# A helical minibinder against ribosomal protein bL9

The starting design is a 70-residue minibinder that lays two helices against its target, the large ribosomal subunit protein bL9 from Candidatus Kaiserbacteria. All structures and binding outcomes described here are computed rather than measured.

Target sequence: MQVILLRDVTGIGQKGSVKNVSDGHALNYLIPNRLVEMATPEKIKEYEKQKADDAAAAAQKEKEWTELAKHIDGKKIEMKANAGKQGHLYEKISGGHIATAIREQLKITIPPDAVAPKMSIKEIGEWPVEIKLGIHKATIIVTVKS

Starting design: SKPTPKELAEDIAESFKEEGQIEKKNEKAFLEEARDAFKHKGFSEEEIKEGLKEAKEIFKKALKEVEENQ

The two are predicted to dock like this:
Amino acid sequence: MQVILLRDVTGIGQKGSVKNVSDGHALNYLIPNRLVEMATPEKIKEYEKQKADDAAAAAQKEKEWTELAKHIDGKKIEMKANAGKQGHLYEKISGGHIATAIREQLKITIPPDAVAPKMSIKEIGEWPVEIKLGIHKATIIVTVKS
Amino acid sequence: SKPTPKELAEDIAESFKEEGQIEKKNEKAFLEEARDAFKHKGFSEEEIKEGLKEAKEIFKKALKEVEENQ
């Protein structure tokens, strides 16, 4: 039977594709687990429209991120933190803290994964921080002061 | 009617065949899907263990058939 994949199914296909599967596979596993739905003409048309809308939204976001990356590359922000006499921070500044400061000080919207989750700053100084904007990258200079 | 583990594994293998996915690299993915399907149908752990042995044989047989037709 023809089915529309509601999520990726290894060996069968990707979310949103129309695939042929055996009736037993569909009826005994794929449909009951909400991995696929039966492909009617109305469902296919609805899914094609949703895919087109999602692709258009993604393309618009990529255009916006391209422009944003060009605009903010090399911009500077400041963050205050408590440090010892040798400049080591008592508490590290996480990627999440950096992302929040970027949004607030530059008054921009950036994706949740723009600053790597493992990114941290442990000392005062000037730190180049890479910002991921879709497939584009920008560098923000973060100045940490006590 | 409720399928046996063998029948369900044959159905899954047929879907892989329809999509041209009967390849050695996909054996692990096939067995993982068969296991999940057996659990969903409420088979016992012993039935699942035996069914996976049958599923592995089914996939190997399908691989041989694909290679002979190339």

The binder's first helix runs along the target from Lys19 to His25. Its second helix covers the target's Tyr29, and the connecting loop meets a target loop at Gly11. Each candidate is made from, and compared with, the best design so far, called the parent.

## The two contact helices

S15H changes a first-helix serine that lies against the target's Val21 and hydrogen-bonds to its Ser22 and His25. The edit is predicted to disfavor binding strongly. No reliable pose emerges, probably because a ring cannot fit where the small hydroxyl sits.

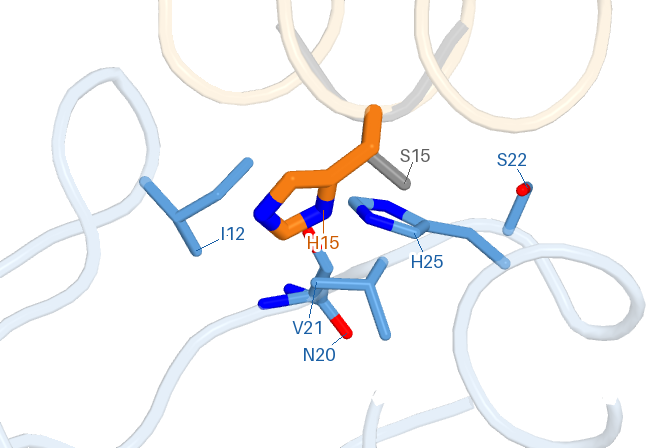
S15H overlaid on the parent's pose, with the old side chain gray, the new one orange, and target residues including Val21, Ser22 and His25 blue. Dashes in these pictures mark polar contacts in a single prediction; the text counts only contacts that most of the models share.

H40R replaces a second-helix histidine that touches the target's Tyr29 and Pro32 and hydrogen-bonds to its Asn33. The candidate is expected to fall far short of the parent. Its placement is uncertain, and long, charged arginine may be hard to accommodate here.

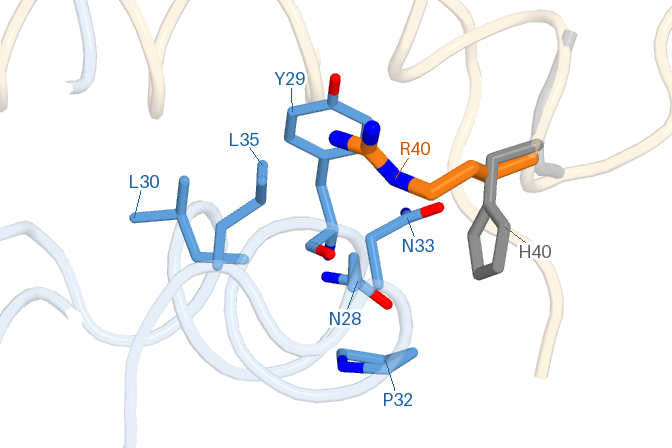
H40R overlaid on the parent's pose, near target Tyr29, Pro32 and Asn33.

K41E reverses the charge of the next residue, which rests on the target's Asn28. Predicted affinity is lower. Without a dependable pose, loss of that contact is only a possible explanation.

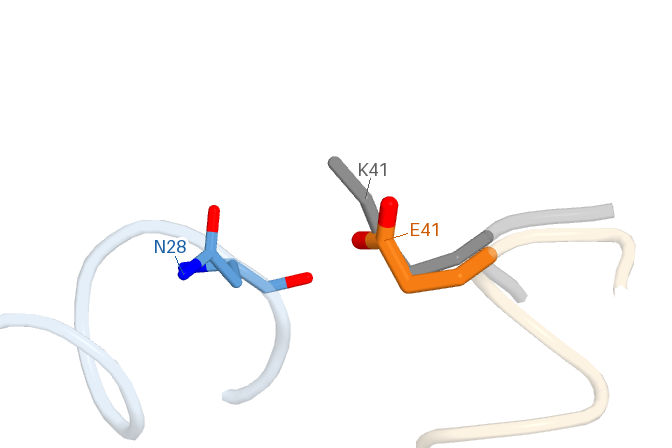
K41E beside target Asn28.

A29E alters a second-helix alanine lying against the target's Thr10. In the model, this strongly disfavors binding. The complex is poorly defined, perhaps because the close approach leaves no room for a hydrated carboxylate.

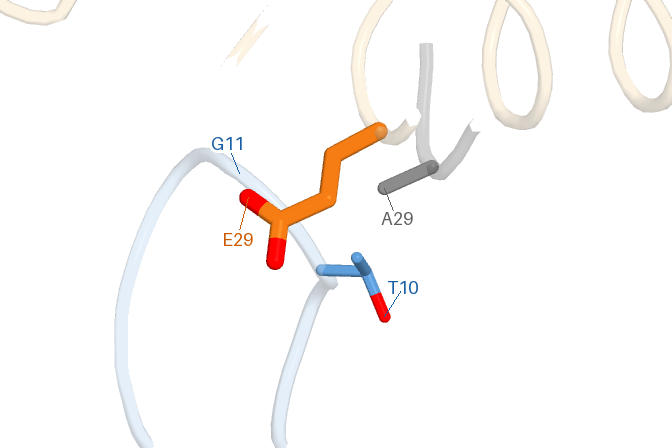
A29E beside target Thr10 and Gly11.

D11V replaces a first-helix aspartate that contacts the target's Gly24 and His25 and hydrogen-bonds through its backbone to Ser22. The candidate is expected to bind far less well than the parent. No convincing arrangement appears, and branched, nonpolar valine may suit neither this polar site nor the helix.

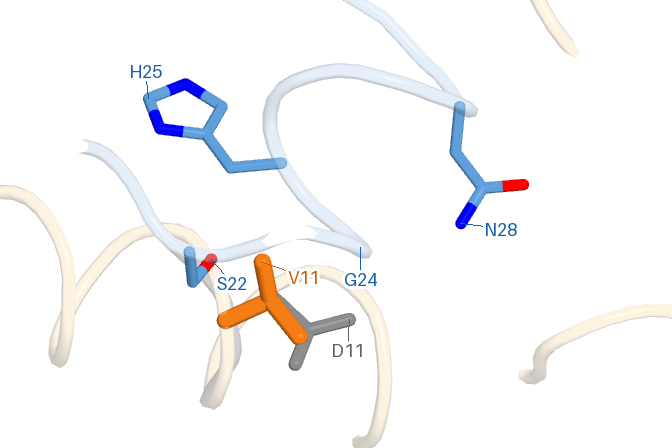
D11V overlaid on the parent's pose, near target Ser22, Gly24 and His25.

L8G removes a first-helix side chain that only grazes the target's Gly24 and Asn28. Computed affinity is much lower, and the pose is unreliable. Such slight contacts hardly explain the loss, but glycine may loosen the helix or the binder's internal packing. The starting design remains the parent.

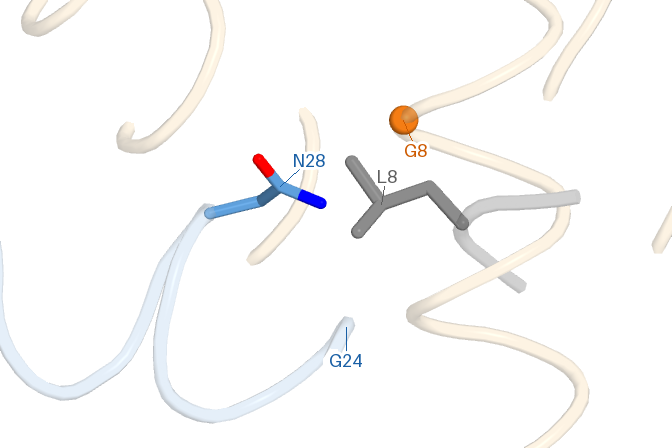
L8G near target Gly24 and Asn28.

## The helix ends and the third helix

E19Q neutralizes a glutamate at the end of the first helix, which forms a salt bridge with the target's Lys19 and a hydrogen bond to its Asn20 backbone. The edit is predicted to favor binding and is carried forward. Glutamine loses the salt bridge but keeps the hydrogen bond, still touches Lys19, and adds contact with the target's Ile12. A neutral amide is probably easier to place beside that hydrophobic side chain.

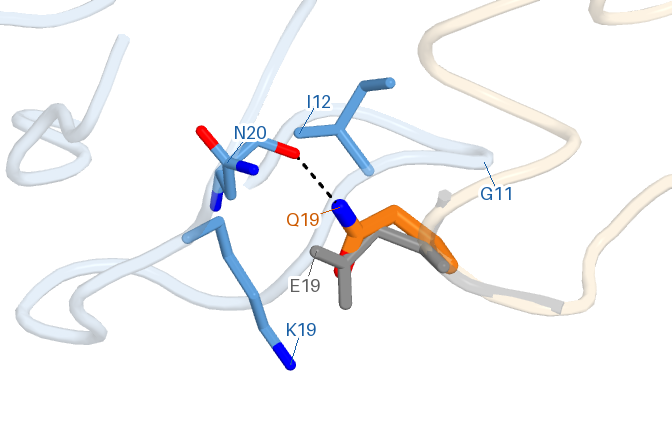
E19Q among target Ile12, Lys19 and Asn20.

H40A shortens the binder's His40, which in this parent rests on the target's Pro32. The candidate is expected to surpass the parent, and takes its place. Ala40 meets the target's Tyr29, the binder's Glu33 gains packing against target His25, and its Lys41 loses a hydrogen bond to target Asn28. Taken with the arginine result, this suggests that a small residue lets the helix settle better.

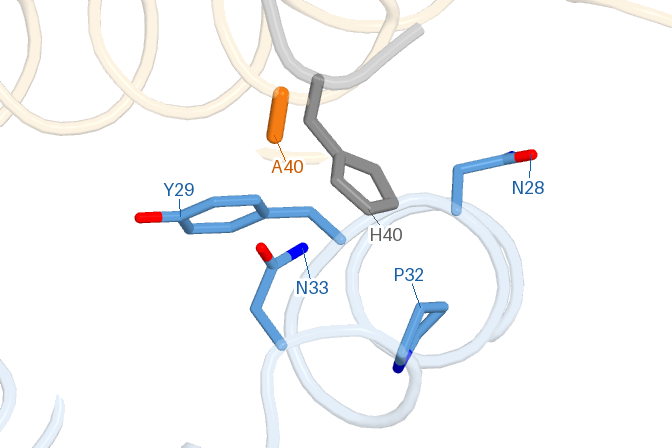
H40A near target Tyr29 and Pro32.

E46K reverses a third-helix charge that has no persistent contact with the target. Predicted affinity is similar, and the edit is not kept. Lysine also stays clear of the interface, which likely explains the indifference.

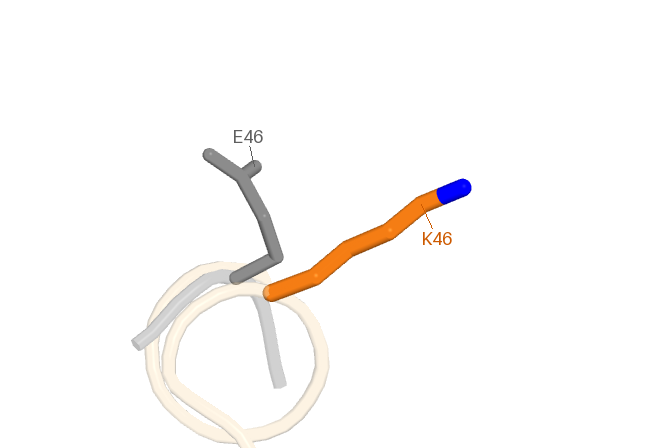
E46K, with no target residue near enough to draw.

Q19D replaces the new glutamine, which touches the target's Ile12 and Lys19 and bonds to its Asn20 backbone. The edit is computed to disfavor binding strongly, so Gln19 stays. No trustworthy pose results. Aspartate restores the negative charge and is probably too short for the hydrogen bond that both glutamate and glutamine make.

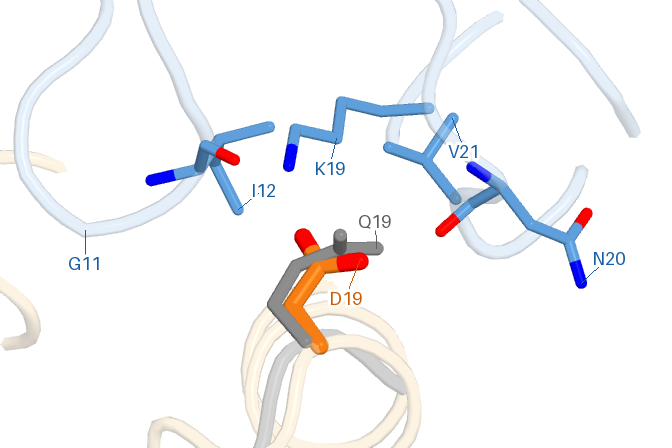
Q19D overlaid on the parent's pose, near target Ile12, Lys19 and Asn20.

## Along the target's helix

D36M changes a second-helix aspartate that, in this parent, just brushes the target's Tyr29. The candidate is expected to match the parent and is set aside. Methionine does lie against the tyrosine, but the added packing apparently brings little net benefit.

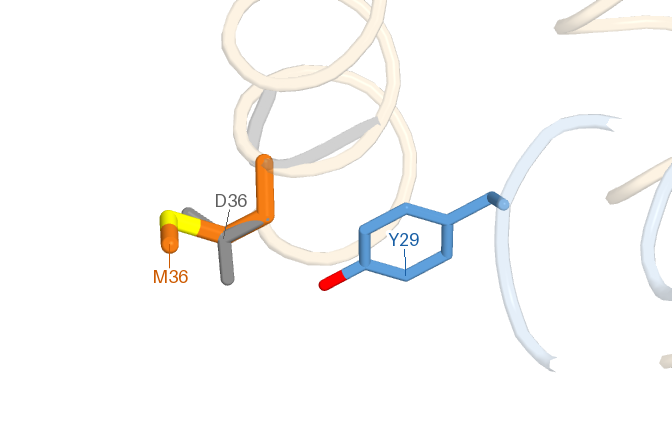
D36M beside target Tyr29.

D11E lengthens the binder's acid next to the target's Ser22, Gly24 and His25. Modelled affinity is similar, and Asp11 stays. Glutamate preserves the contacts and adds hydrogen bonds to Ser22 and the Gly24 backbone. The cost of ordering a longer side chain may offset them.

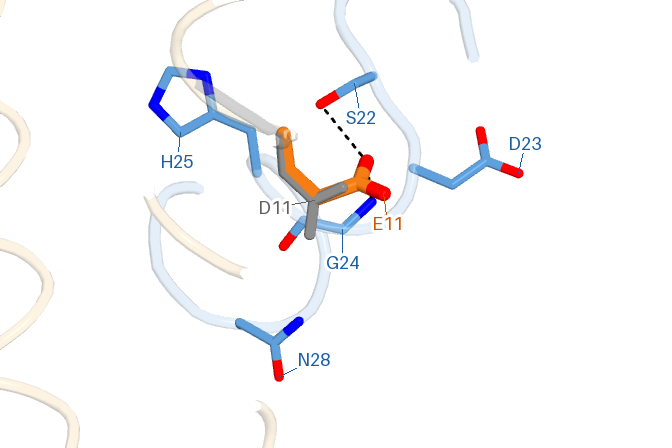
D11E beside target Ser22, Gly24 and His25.

## The connecting loop

Q21N shortens a binder loop residue that leans on the target's Gly11. The edit is predicted to favor binding and joins E19Q and H40A in the parent. Asparagine hydrogen-bonds to the Gly11 backbone, so the shorter side chain seems to position its amide better against the exposed main chain.

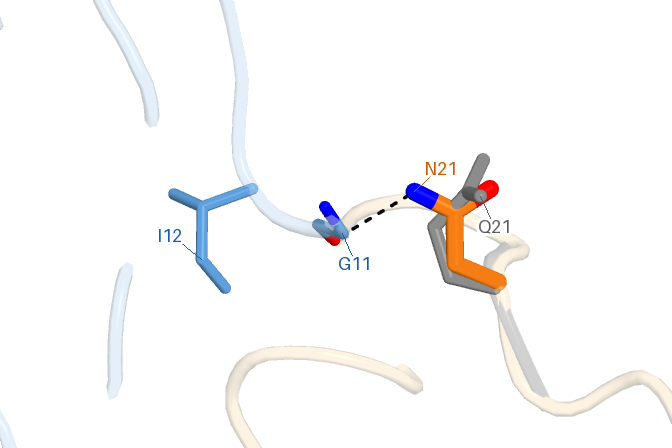
Q21N beside target Gly11 and Ile12.

## Opposite the target's Gly24

D11H puts a ring in place of the aspartate that contacts the target's Ser22, Gly24 and His25. The candidate is expected to fall far below the parent and is dropped. It cannot be placed with confidence. Like valine, histidine lacks the negative charge and may have the wrong shape for this site.

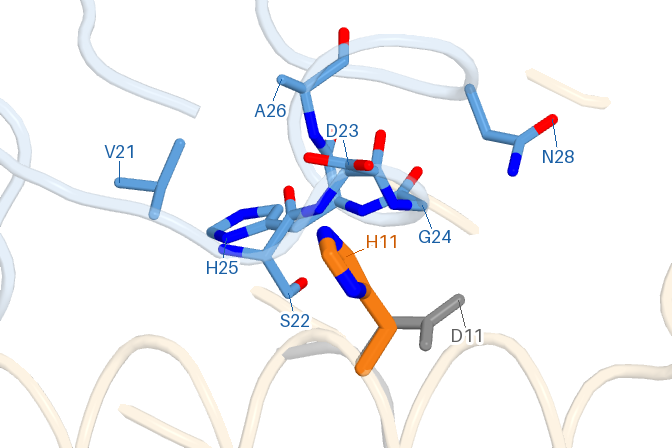
D11H overlaid on the parent's pose, near target Ser22, Gly24 and His25.

D11G removes the same side chain from against the target's Gly24 and His25. Predicted affinity is lower, so Asp11 again stays. The backbone hydrogen bond to target Ser22 survives, but the packing disappears and the binder's Ser15 loses a hydrogen bond to Ser22. Leaving this space empty appears less costly than filling it badly.

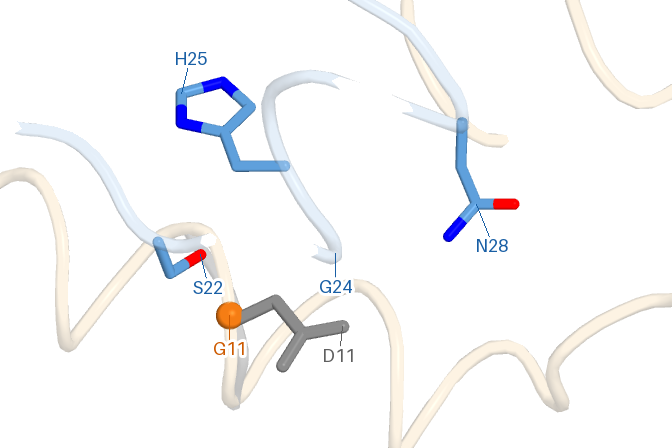
D11G near target Ser22, Gly24 and His25.

## Behind the contact face

F38Y adds a hydroxyl to a second-helix ring that makes no lasting target contact. The edit is modelled as binding-neutral and is not retained. Tyrosine does not engage the target either, and the fold apparently tolerates it.

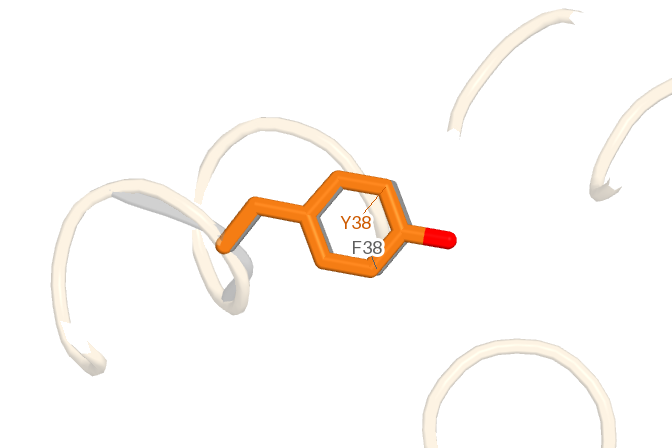
F38Y, with no target residue near enough to draw.

E10K reverses a first-helix charge that also lacks a stable target partner. The candidate is expected to roughly equal the parent, which stands. Lysine gains no contact, suggesting that charge matters little here.

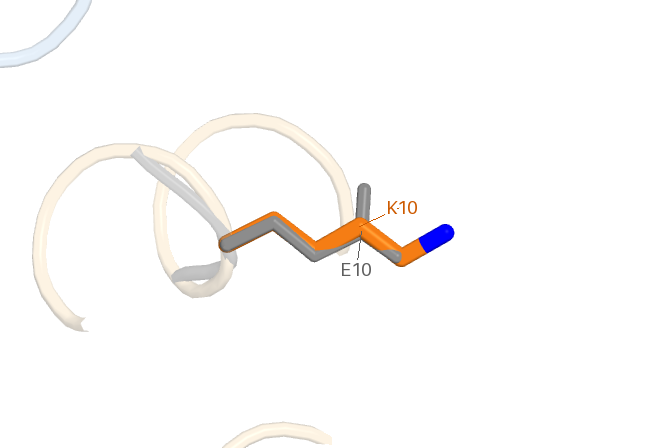
E10K, with no target residue within drawing range.

## The interface as a whole

The best design carries E19Q, H40A and Q21N. It is predicted to bind far better than the starting design, and its interface is modelled with confidence.

Final design: SKPTPKELAEDIAESFKEQGNIEKKNEKAFLEEARDAFKAKGFSEEEIKEGLKEAKEIFKKALKEVEENQ

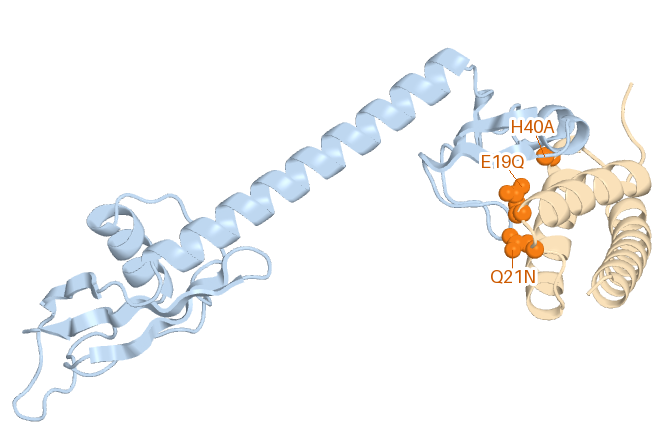
The final complex, with the target pale blue, the binder pale orange, and the side chains that differ from the start as orange spheres.

The predictions favor a binder that meets the target's Ser22 and His25 with a small hydroxyl at position 15 and an acid, aspartate or glutamate, at position 11. They favor neutral amides of suitable length for the target's backbone: glutamine at 19 for Asn20 and asparagine at 21 for Gly11. On the second helix, they prefer alanine at 29 against target Thr10, alanine at 40 against Tyr29, and lysine over glutamate at 41 beside Asn28. The binder's Ile12, Phe16, Glu33 and Ala37 also line the interface, although no candidate tests them.

The predictions argue against large side chains at binder positions 15, 29 and 40, aspartate at 19, glycine at 8, and valine, histidine or glycine at 11. Edits away from the interface change little, and added contacts, as with Glu11 or Met36, do not by themselves improve predicted binding.